# Fitting a nanobody to an SCP2 domain

How can a binder cover exposed leucines and isoleucines while accommodating the charged side chains around them? That is the problem posed by this largely helical site on a bacterial SCP2 domain-containing protein. All structures and binding effects described here are predicted, not measured.

Target sequence: MAEFLSSEWISALNEAAVSHSGLKEISLTTELTLGYRITDGPSWGLTVNKGKVSVYSGTDDAENVWFTTNRSTALKIANGTEDPLEAIIAGKLEIGGDPRVLVEQHDLFKGLGDVFASCRPD

Starting nanobody: QVQLVESGGGLVQAGDSLRLSCAASGRTDIILIMGWFRQAPGKERERVASIYLGKGYIDYADSVKGRFTISRDNAKRTLYLQMNTLKPEDTAVYYCAAFSVDNAVYWGQGTQVTVSS

Predicted complex (target, then binder):
């Protein structure tokens, strides 16, 4: 298993996203750049372009929506021990950009959750 | 901008049912997600159930699946939590919450639910 937020972990996520059976289909009509901004660690994100998903390191000015949190909270969400909605409500995870994407792209976020589950860090 | 008021809490026996209500007022057009949360003494607040407005996606905590039902009456701007087969471990203050397009979270005052054995 790759270390959380490492370049190896990012690469594993990208490979998992590309190979995910349902993610391509649920993203066929989606254009979205989603950022994960880590205040005390490496930031990263992903681009969805009409069925093509790619994961990148760093922050991108084109991000339509982003989540801002610290490394500890991000790890708990990534390993499935913290619920993202609870984290938003508690103020541990801040959303930037247009939050309507959470509702409009609910199925996409469910599919991304499956990808994260396949790459659970320690 | 959004006001939430819970009602329907009380003291009941294990196995009983209760229905909680959350009346929303003010700028309810900006609400994206509503939910019920609970906090028992000495414990962290936890999500019980949530509903995404629009398409109506619903999520439940594992501890309440099959026993609790979240629903909404759009005309009355009211969120409900039907709690069946109540257990002593369901004892908590129950809060209604709303997440809005302005990235703000709005909370109600809470309503106490106490389940005796």

Numbering is sequential along each chain and follows no antibody scheme. Every swap is in the binder, and each mutant is built from and compared with the running best.

## The CDR loops and the target's helical face

Binder Tyr57 rests against target His106, while binder Asp59 grazes target His106 and Lys110. What do p.Tyr57Thr and p.Asp59Phe do together?

The mutant is inferior by the score. It has no reliable docked model, so contacts cannot explain the loss.

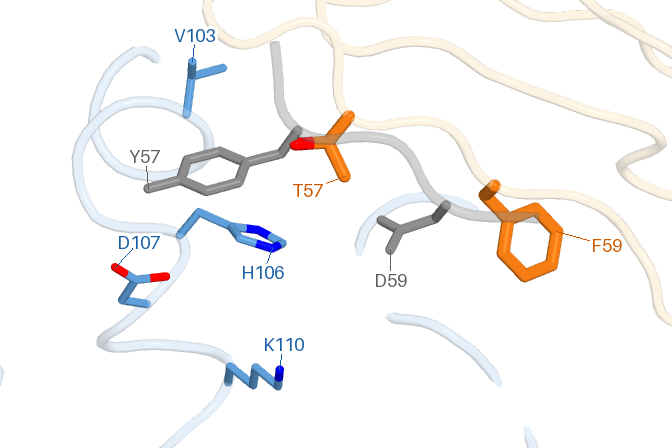
The swaps p.Tyr57Thr and p.Asp59Phe, old side chains gray and new ones orange, near target His106 and Lys110 in blue. Here and below, any dashes link polar atoms that lie close in one sampled model; some don't hold up in repeat predictions, and the text doesn't count them.

Binder Tyr52 covers target Leu102, Val103 and His106, and binder Asn103 meets target Ile95 and Pro99. How does p.Tyr52His with p.Asn103Trp fare?

By the score it is far inferior, and its placement is uncertain. Histidine may cover the nonpolar patch poorly, or tryptophan may crowd its neighbors.

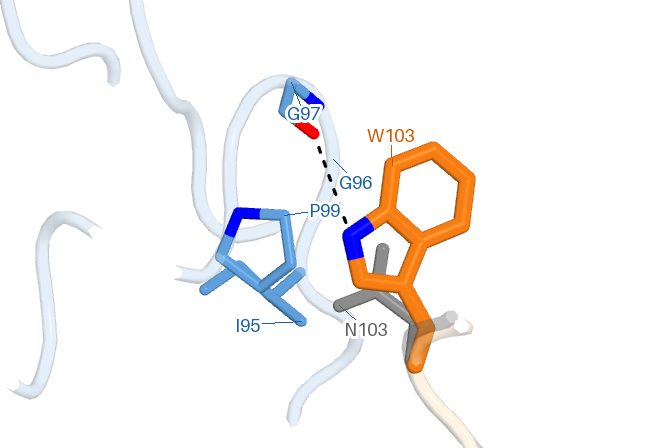
The swap p.Asn103Trp beside target Ile95, Gly97 and Pro99.

What if p.Tyr52Pro and p.Asp59Pro replace that same tyrosine and the aspartate near target Lys110?

This pair is inferior by the score, with no dependable binding geometry. Proline restricts the backbone and removes its amide hydrogen, so either swap could distort CDR2.

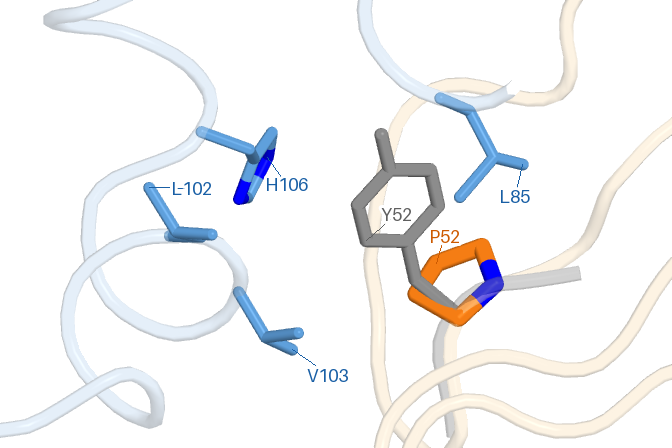
The swap p.Tyr52Pro facing target Leu102, Val103 and His106.

Binder Leu32 lies against target Pro99 and Arg100. What follows from p.Leu32Lys, joined by p.Asp59Glu near target Lys110?

The result is far inferior by the score and cannot be placed with confidence. Lysine may be repelled by target Arg100, though the longer acid could also contribute.

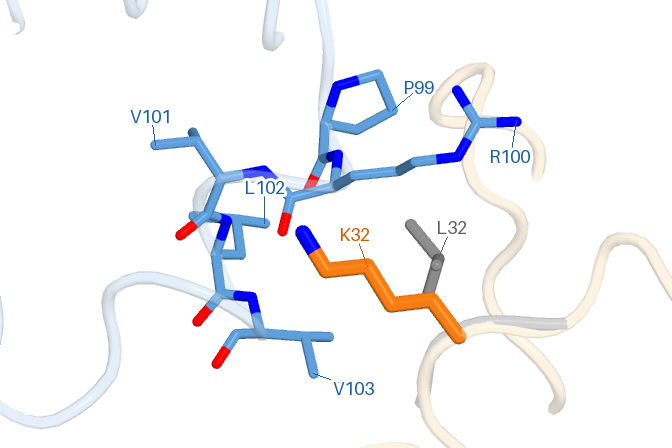
The swap p.Leu32Lys, overlaid on the earlier pose, near target Pro99 and Arg100.

## Around target Ile89 and Pro99

Binder Ser50 brushes target Leu85, and binder Val105 touches target Ile89. How do p.Ser50Arg and p.Val105Ser change things?

They make a mutant that is inferior by the score. The serine hydrogen-bonds to the backbone of target Ile89. The arginine contacts target Leu85 and forms a salt bridge with target Asp83, while binder Arg47 switches its bridge from that aspartate to target Glu86. This rearrangement may cost more than it gains.

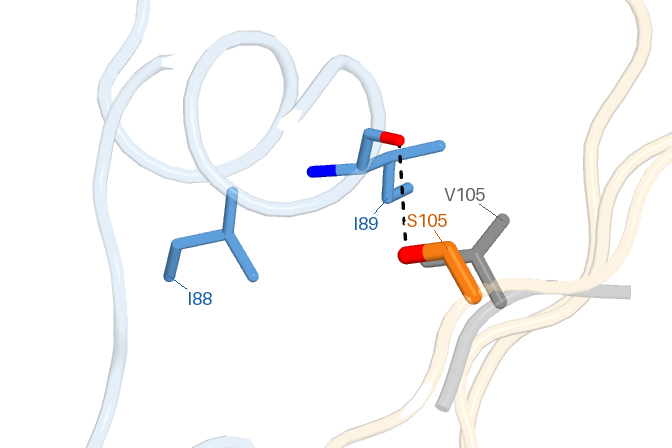
The swap p.Val105Ser beside target Ile88 and Ile89.

Suppose p.Leu32Pro alters the contact with target Pro99 and Arg100, and p.Val105Ile the contact with target Ile89. What then?

The mutant proves far inferior by the score, and no trustworthy complex emerges. A constrained CDR1 or extra bulk in CDR3 could be responsible.

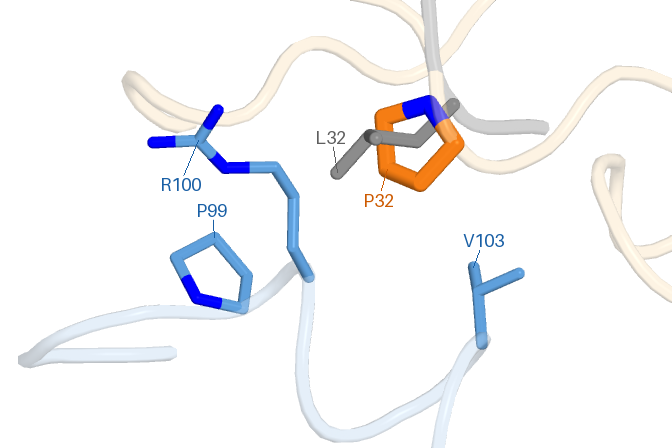
The swap p.Leu32Pro near target Pro99, Arg100 and Val103.

What about p.Leu32Ile, replacing the leucine on target Pro99 and Arg100, with p.Tyr57Asn, replacing the ring on target His106?

This mutant is superior by the score and becomes the running best. Isoleucine also reaches target Val103, and asparagine keeps the histidine contact, although binder Phe99 and Asn103 each lose some packing. The differently branched side chain may fit better, but neither swap is tested alone.

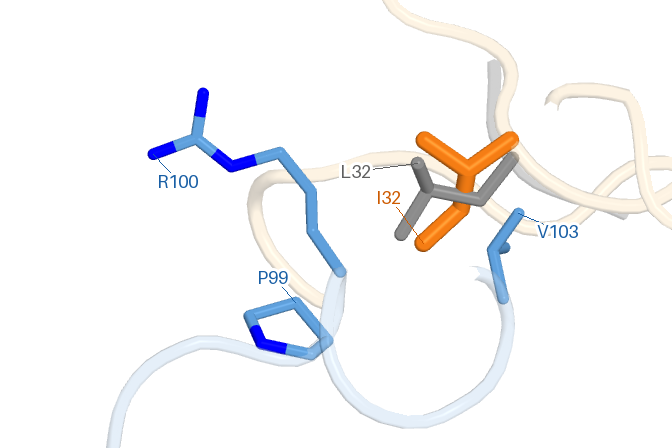
The swap p.Leu32Ile with target Pro99, Arg100 and Val103.

Binder Asp59 now hydrogen-bonds to target His106 and pairs with target Lys110. Binder Asn103 bonds to the backbone of target Ile95 and touches target Pro99. Where do p.Asp59Gln and p.Asn103Trp lead?

To a mutant far inferior by the score, with an unresolved binding mode. Each swap plausibly removes a useful polar interaction.

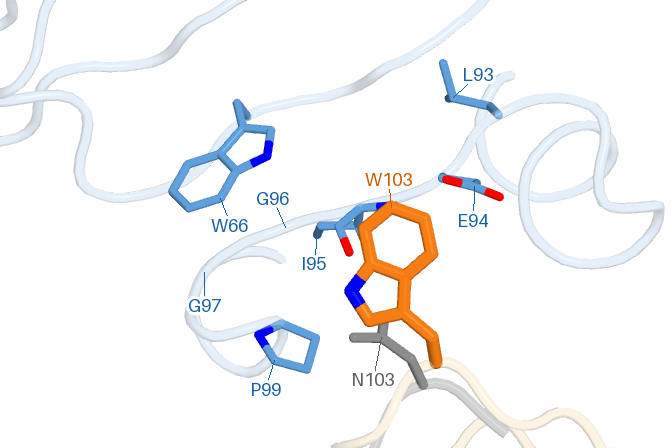
The swap p.Asn103Trp, overlaid on the earlier pose, near target Ile95 and Pro99.

Binder Ile32 touches target Pro99, Arg100 and Val103, while binder Phe99 sits among target Ile88, Ile95 and Pro99. How are p.Ile32Thr and p.Phe99Tyr received?

Together they are far inferior by the score, leaving the docking uncertain. Both bring hydroxyls to largely nonpolar surfaces, where shedding water may go uncompensated.

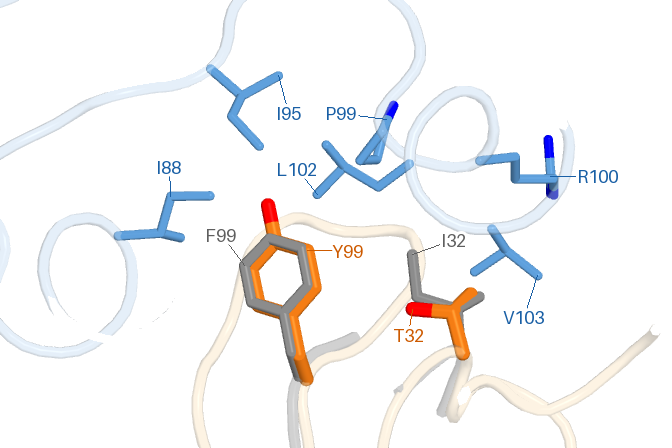
The swaps p.Ile32Thr and p.Phe99Tyr among target Ile88, Ile95, Pro99 and Val103.

Binder Asp102 has no consistent target partner, and binder Val105 still meets target Ile89. What comes of p.Asp102Asn with p.Val105Ser?

The pair is superior by the score, and both swaps carry forward. Asparagine likewise finds no steady partner, while serine keeps the packing and hydrogen-bonds to the backbone of target Ile89. Binder Arg45 gains a salt bridge to target Glu86 as binder Arg47 lets go of it. The serine's bond may help, provided p.Ser50Arg outweighed it earlier, but removing a negative charge could matter too.

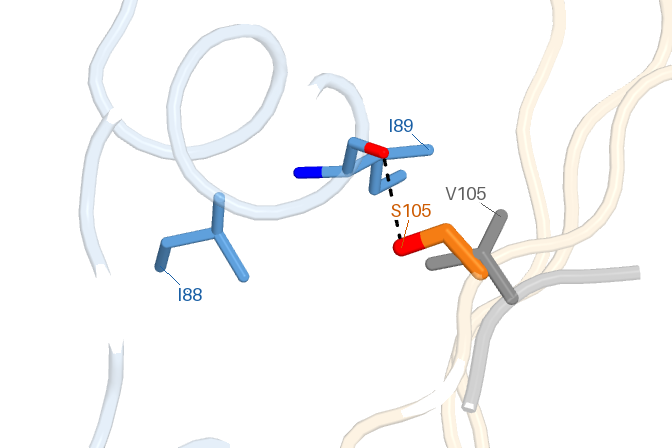
The swap p.Val105Ser next to target Ile88 and Ile89.

## The polar edge and the hydrophobic center

Binder Asp59 packs against and hydrogen-bonds to target His106, and bridges to target Lys110. What does p.Asp59Gln do alone?

By the score, this single swap is far inferior. No reliable pose is available, but neutral glutamine cannot keep the salt bridge. Since the glutamate mutant also lost ground, length may matter alongside charge.

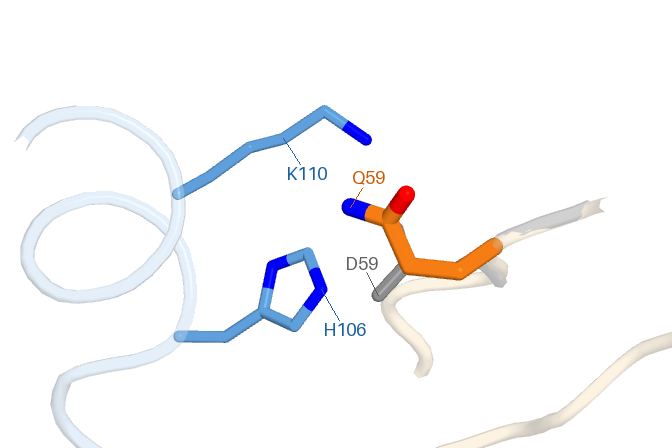
The swap p.Asp59Gln, overlaid on the earlier pose, beside target His106 and Lys110.

Binder Phe99 now contacts target Ile88, Ile95, Pro99 and Leu102. What happens when p.Phe99Trp accompanies p.Asp59Tyr at the aspartate bridging to target Lys110?

The combination is far inferior by the score and yields no convincing complex. Losing the aspartate could suffice, so tryptophan's own effect is unclear.

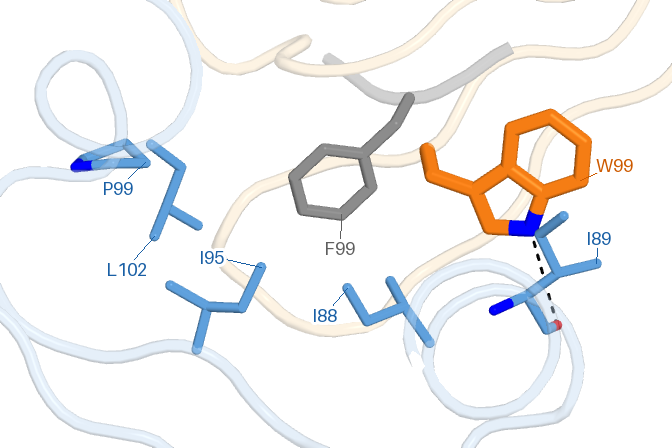
The swap p.Phe99Trp among target Ile88, Ile95 and Leu102.

And if p.Phe99Leu alone replaces the ring in that hydrophobic patch?

The mutant is superior by the score and takes over as the running best. Leucine retains only the contact with target Ile88, but binder Ile33 reaches target Val103, binder Trp107 meets target Ala90, and binder Glu44 pairs with target Lys92. A smaller side chain may let the surrounding surfaces settle closer.

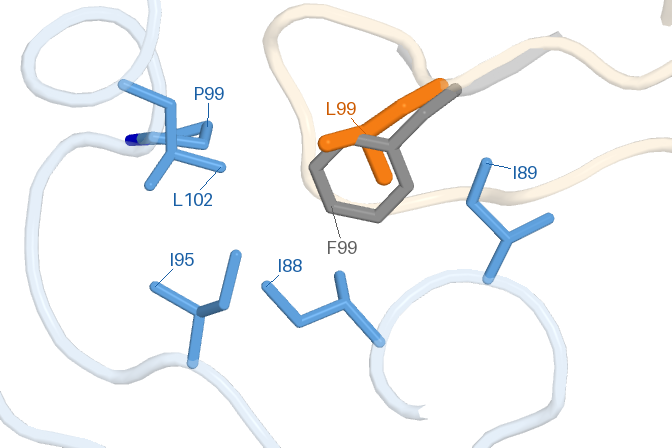
The swap p.Phe99Leu among target Ile88, Ile95 and Leu102.

## Around target Leu85 and Val103

Binder Ile33 spans target Leu85, Leu102 and Val103. How does p.Ile33Met compare?

It is far inferior by the score. Methionine keeps target Leu85 and gains target Ile89 but gives up the other two, and binder Phe37 and Arg45 lose some packing. Isoleucine's branched shape probably fills this space better than a flexible chain.

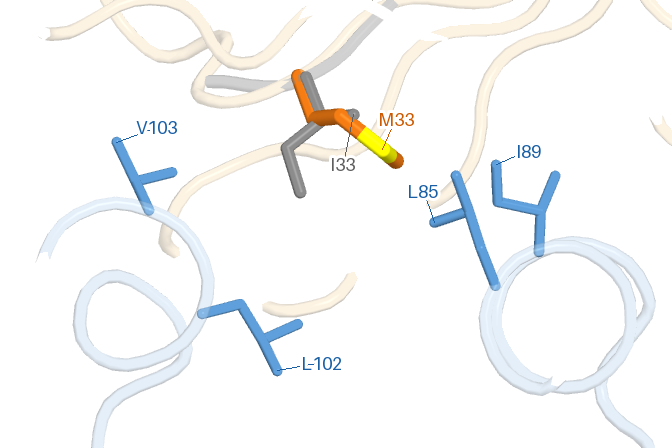
The swap p.Ile33Met with target Leu85, Ile89, Leu102 and Val103.

Binder Ser50 skims target Leu85, and binder Ser105 bonds to the backbone of target Ile89. What is the effect of p.Ser50Leu with p.Ser105Ile?

This mutant comes out far inferior by the score. Both new side chains pack against those partners, but the serine's hydrogen bond disappears, as does the bridge from binder Arg45 to target Glu86. These losses may outweigh the gains, which include binder Arg47 returning to that glutamate.

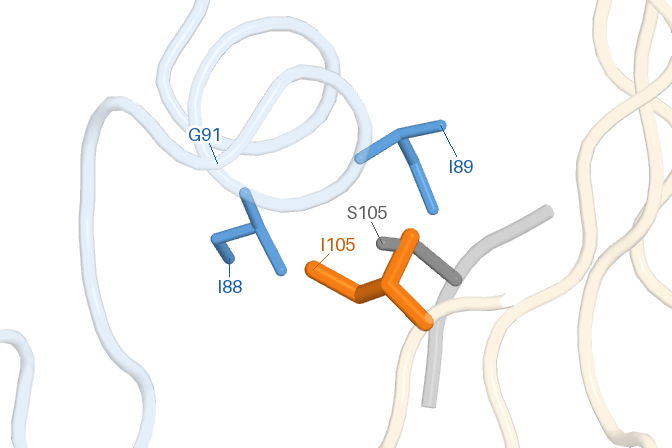
The swap p.Ser105Ile near target Ile88, Ile89 and Gly91.

Binder Tyr52 leans on target Val103 and His106, while binder Ser100 scarcely reaches target Pro99. What do p.Tyr52Phe and p.Ser100Leu bring?

The mutant is about level by the score, so the running best stays. Contacts are unchanged, suggesting that the tyrosine's hydroxyl contributes little.

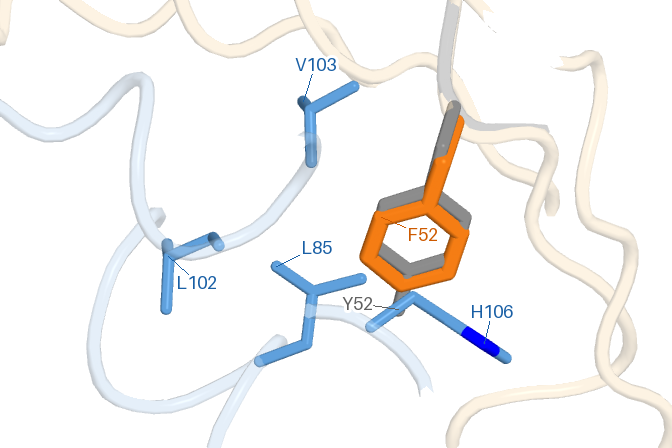
The swap p.Tyr52Phe facing target Val103 and His106.

## The whole interface

The overall best carries p.Leu32Ile, p.Tyr57Asn, p.Phe99Leu, p.Asp102Asn and p.Val105Ser, and is far superior to the start by the score.

Its sequence: QVQLVESGGGLVQAGDSLRLSCAASGRTDIIIIMGWFRQAPGKERERVASIYLGKGNIDYADSVKGRFTISRDNAKRTLYLQMNTLKPEDTAVYYCAALSVNNASYWGQGTQVTVSS

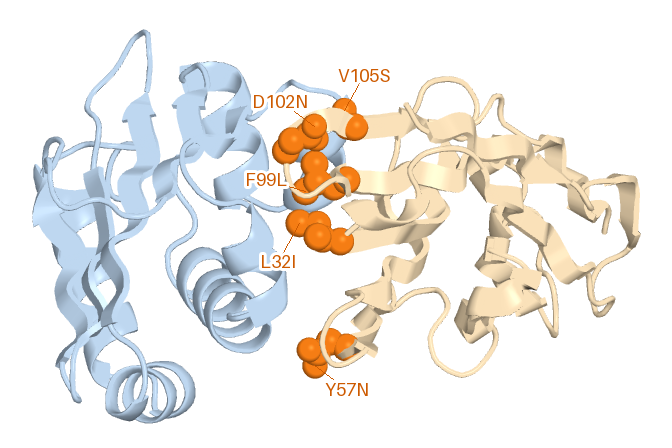
The final complex, target pale blue and binder pale orange, with side chains that differ from the start as orange spheres.

The predictions favor a center of branched aliphatic side chains: binder Ile32 against target Pro99 and Val103, binder Ile33 across target Leu85, Leu102 and Val103, and binder Leu99 against target Ile88. Aromatic rings at binder positions 37, 52 and 107 extend this cover.

Around it, they favor matched polar partners, most clearly binder Asp59 for target His106 and Lys110. Binder Ser105 bonds to the target backbone, and binder Glu44, Arg45 and Arg47 pair with target Lys92, Glu86 and Asp83, respectively.

In the binder, the predictions argue against replacing Asp59 or placing methionine at 33. Less firmly, because the evidence comes from paired swaps, they disfavor polar residues or proline at 32, histidine or proline at 52, larger rings at 99, and added bulk at 50, 103 or 105.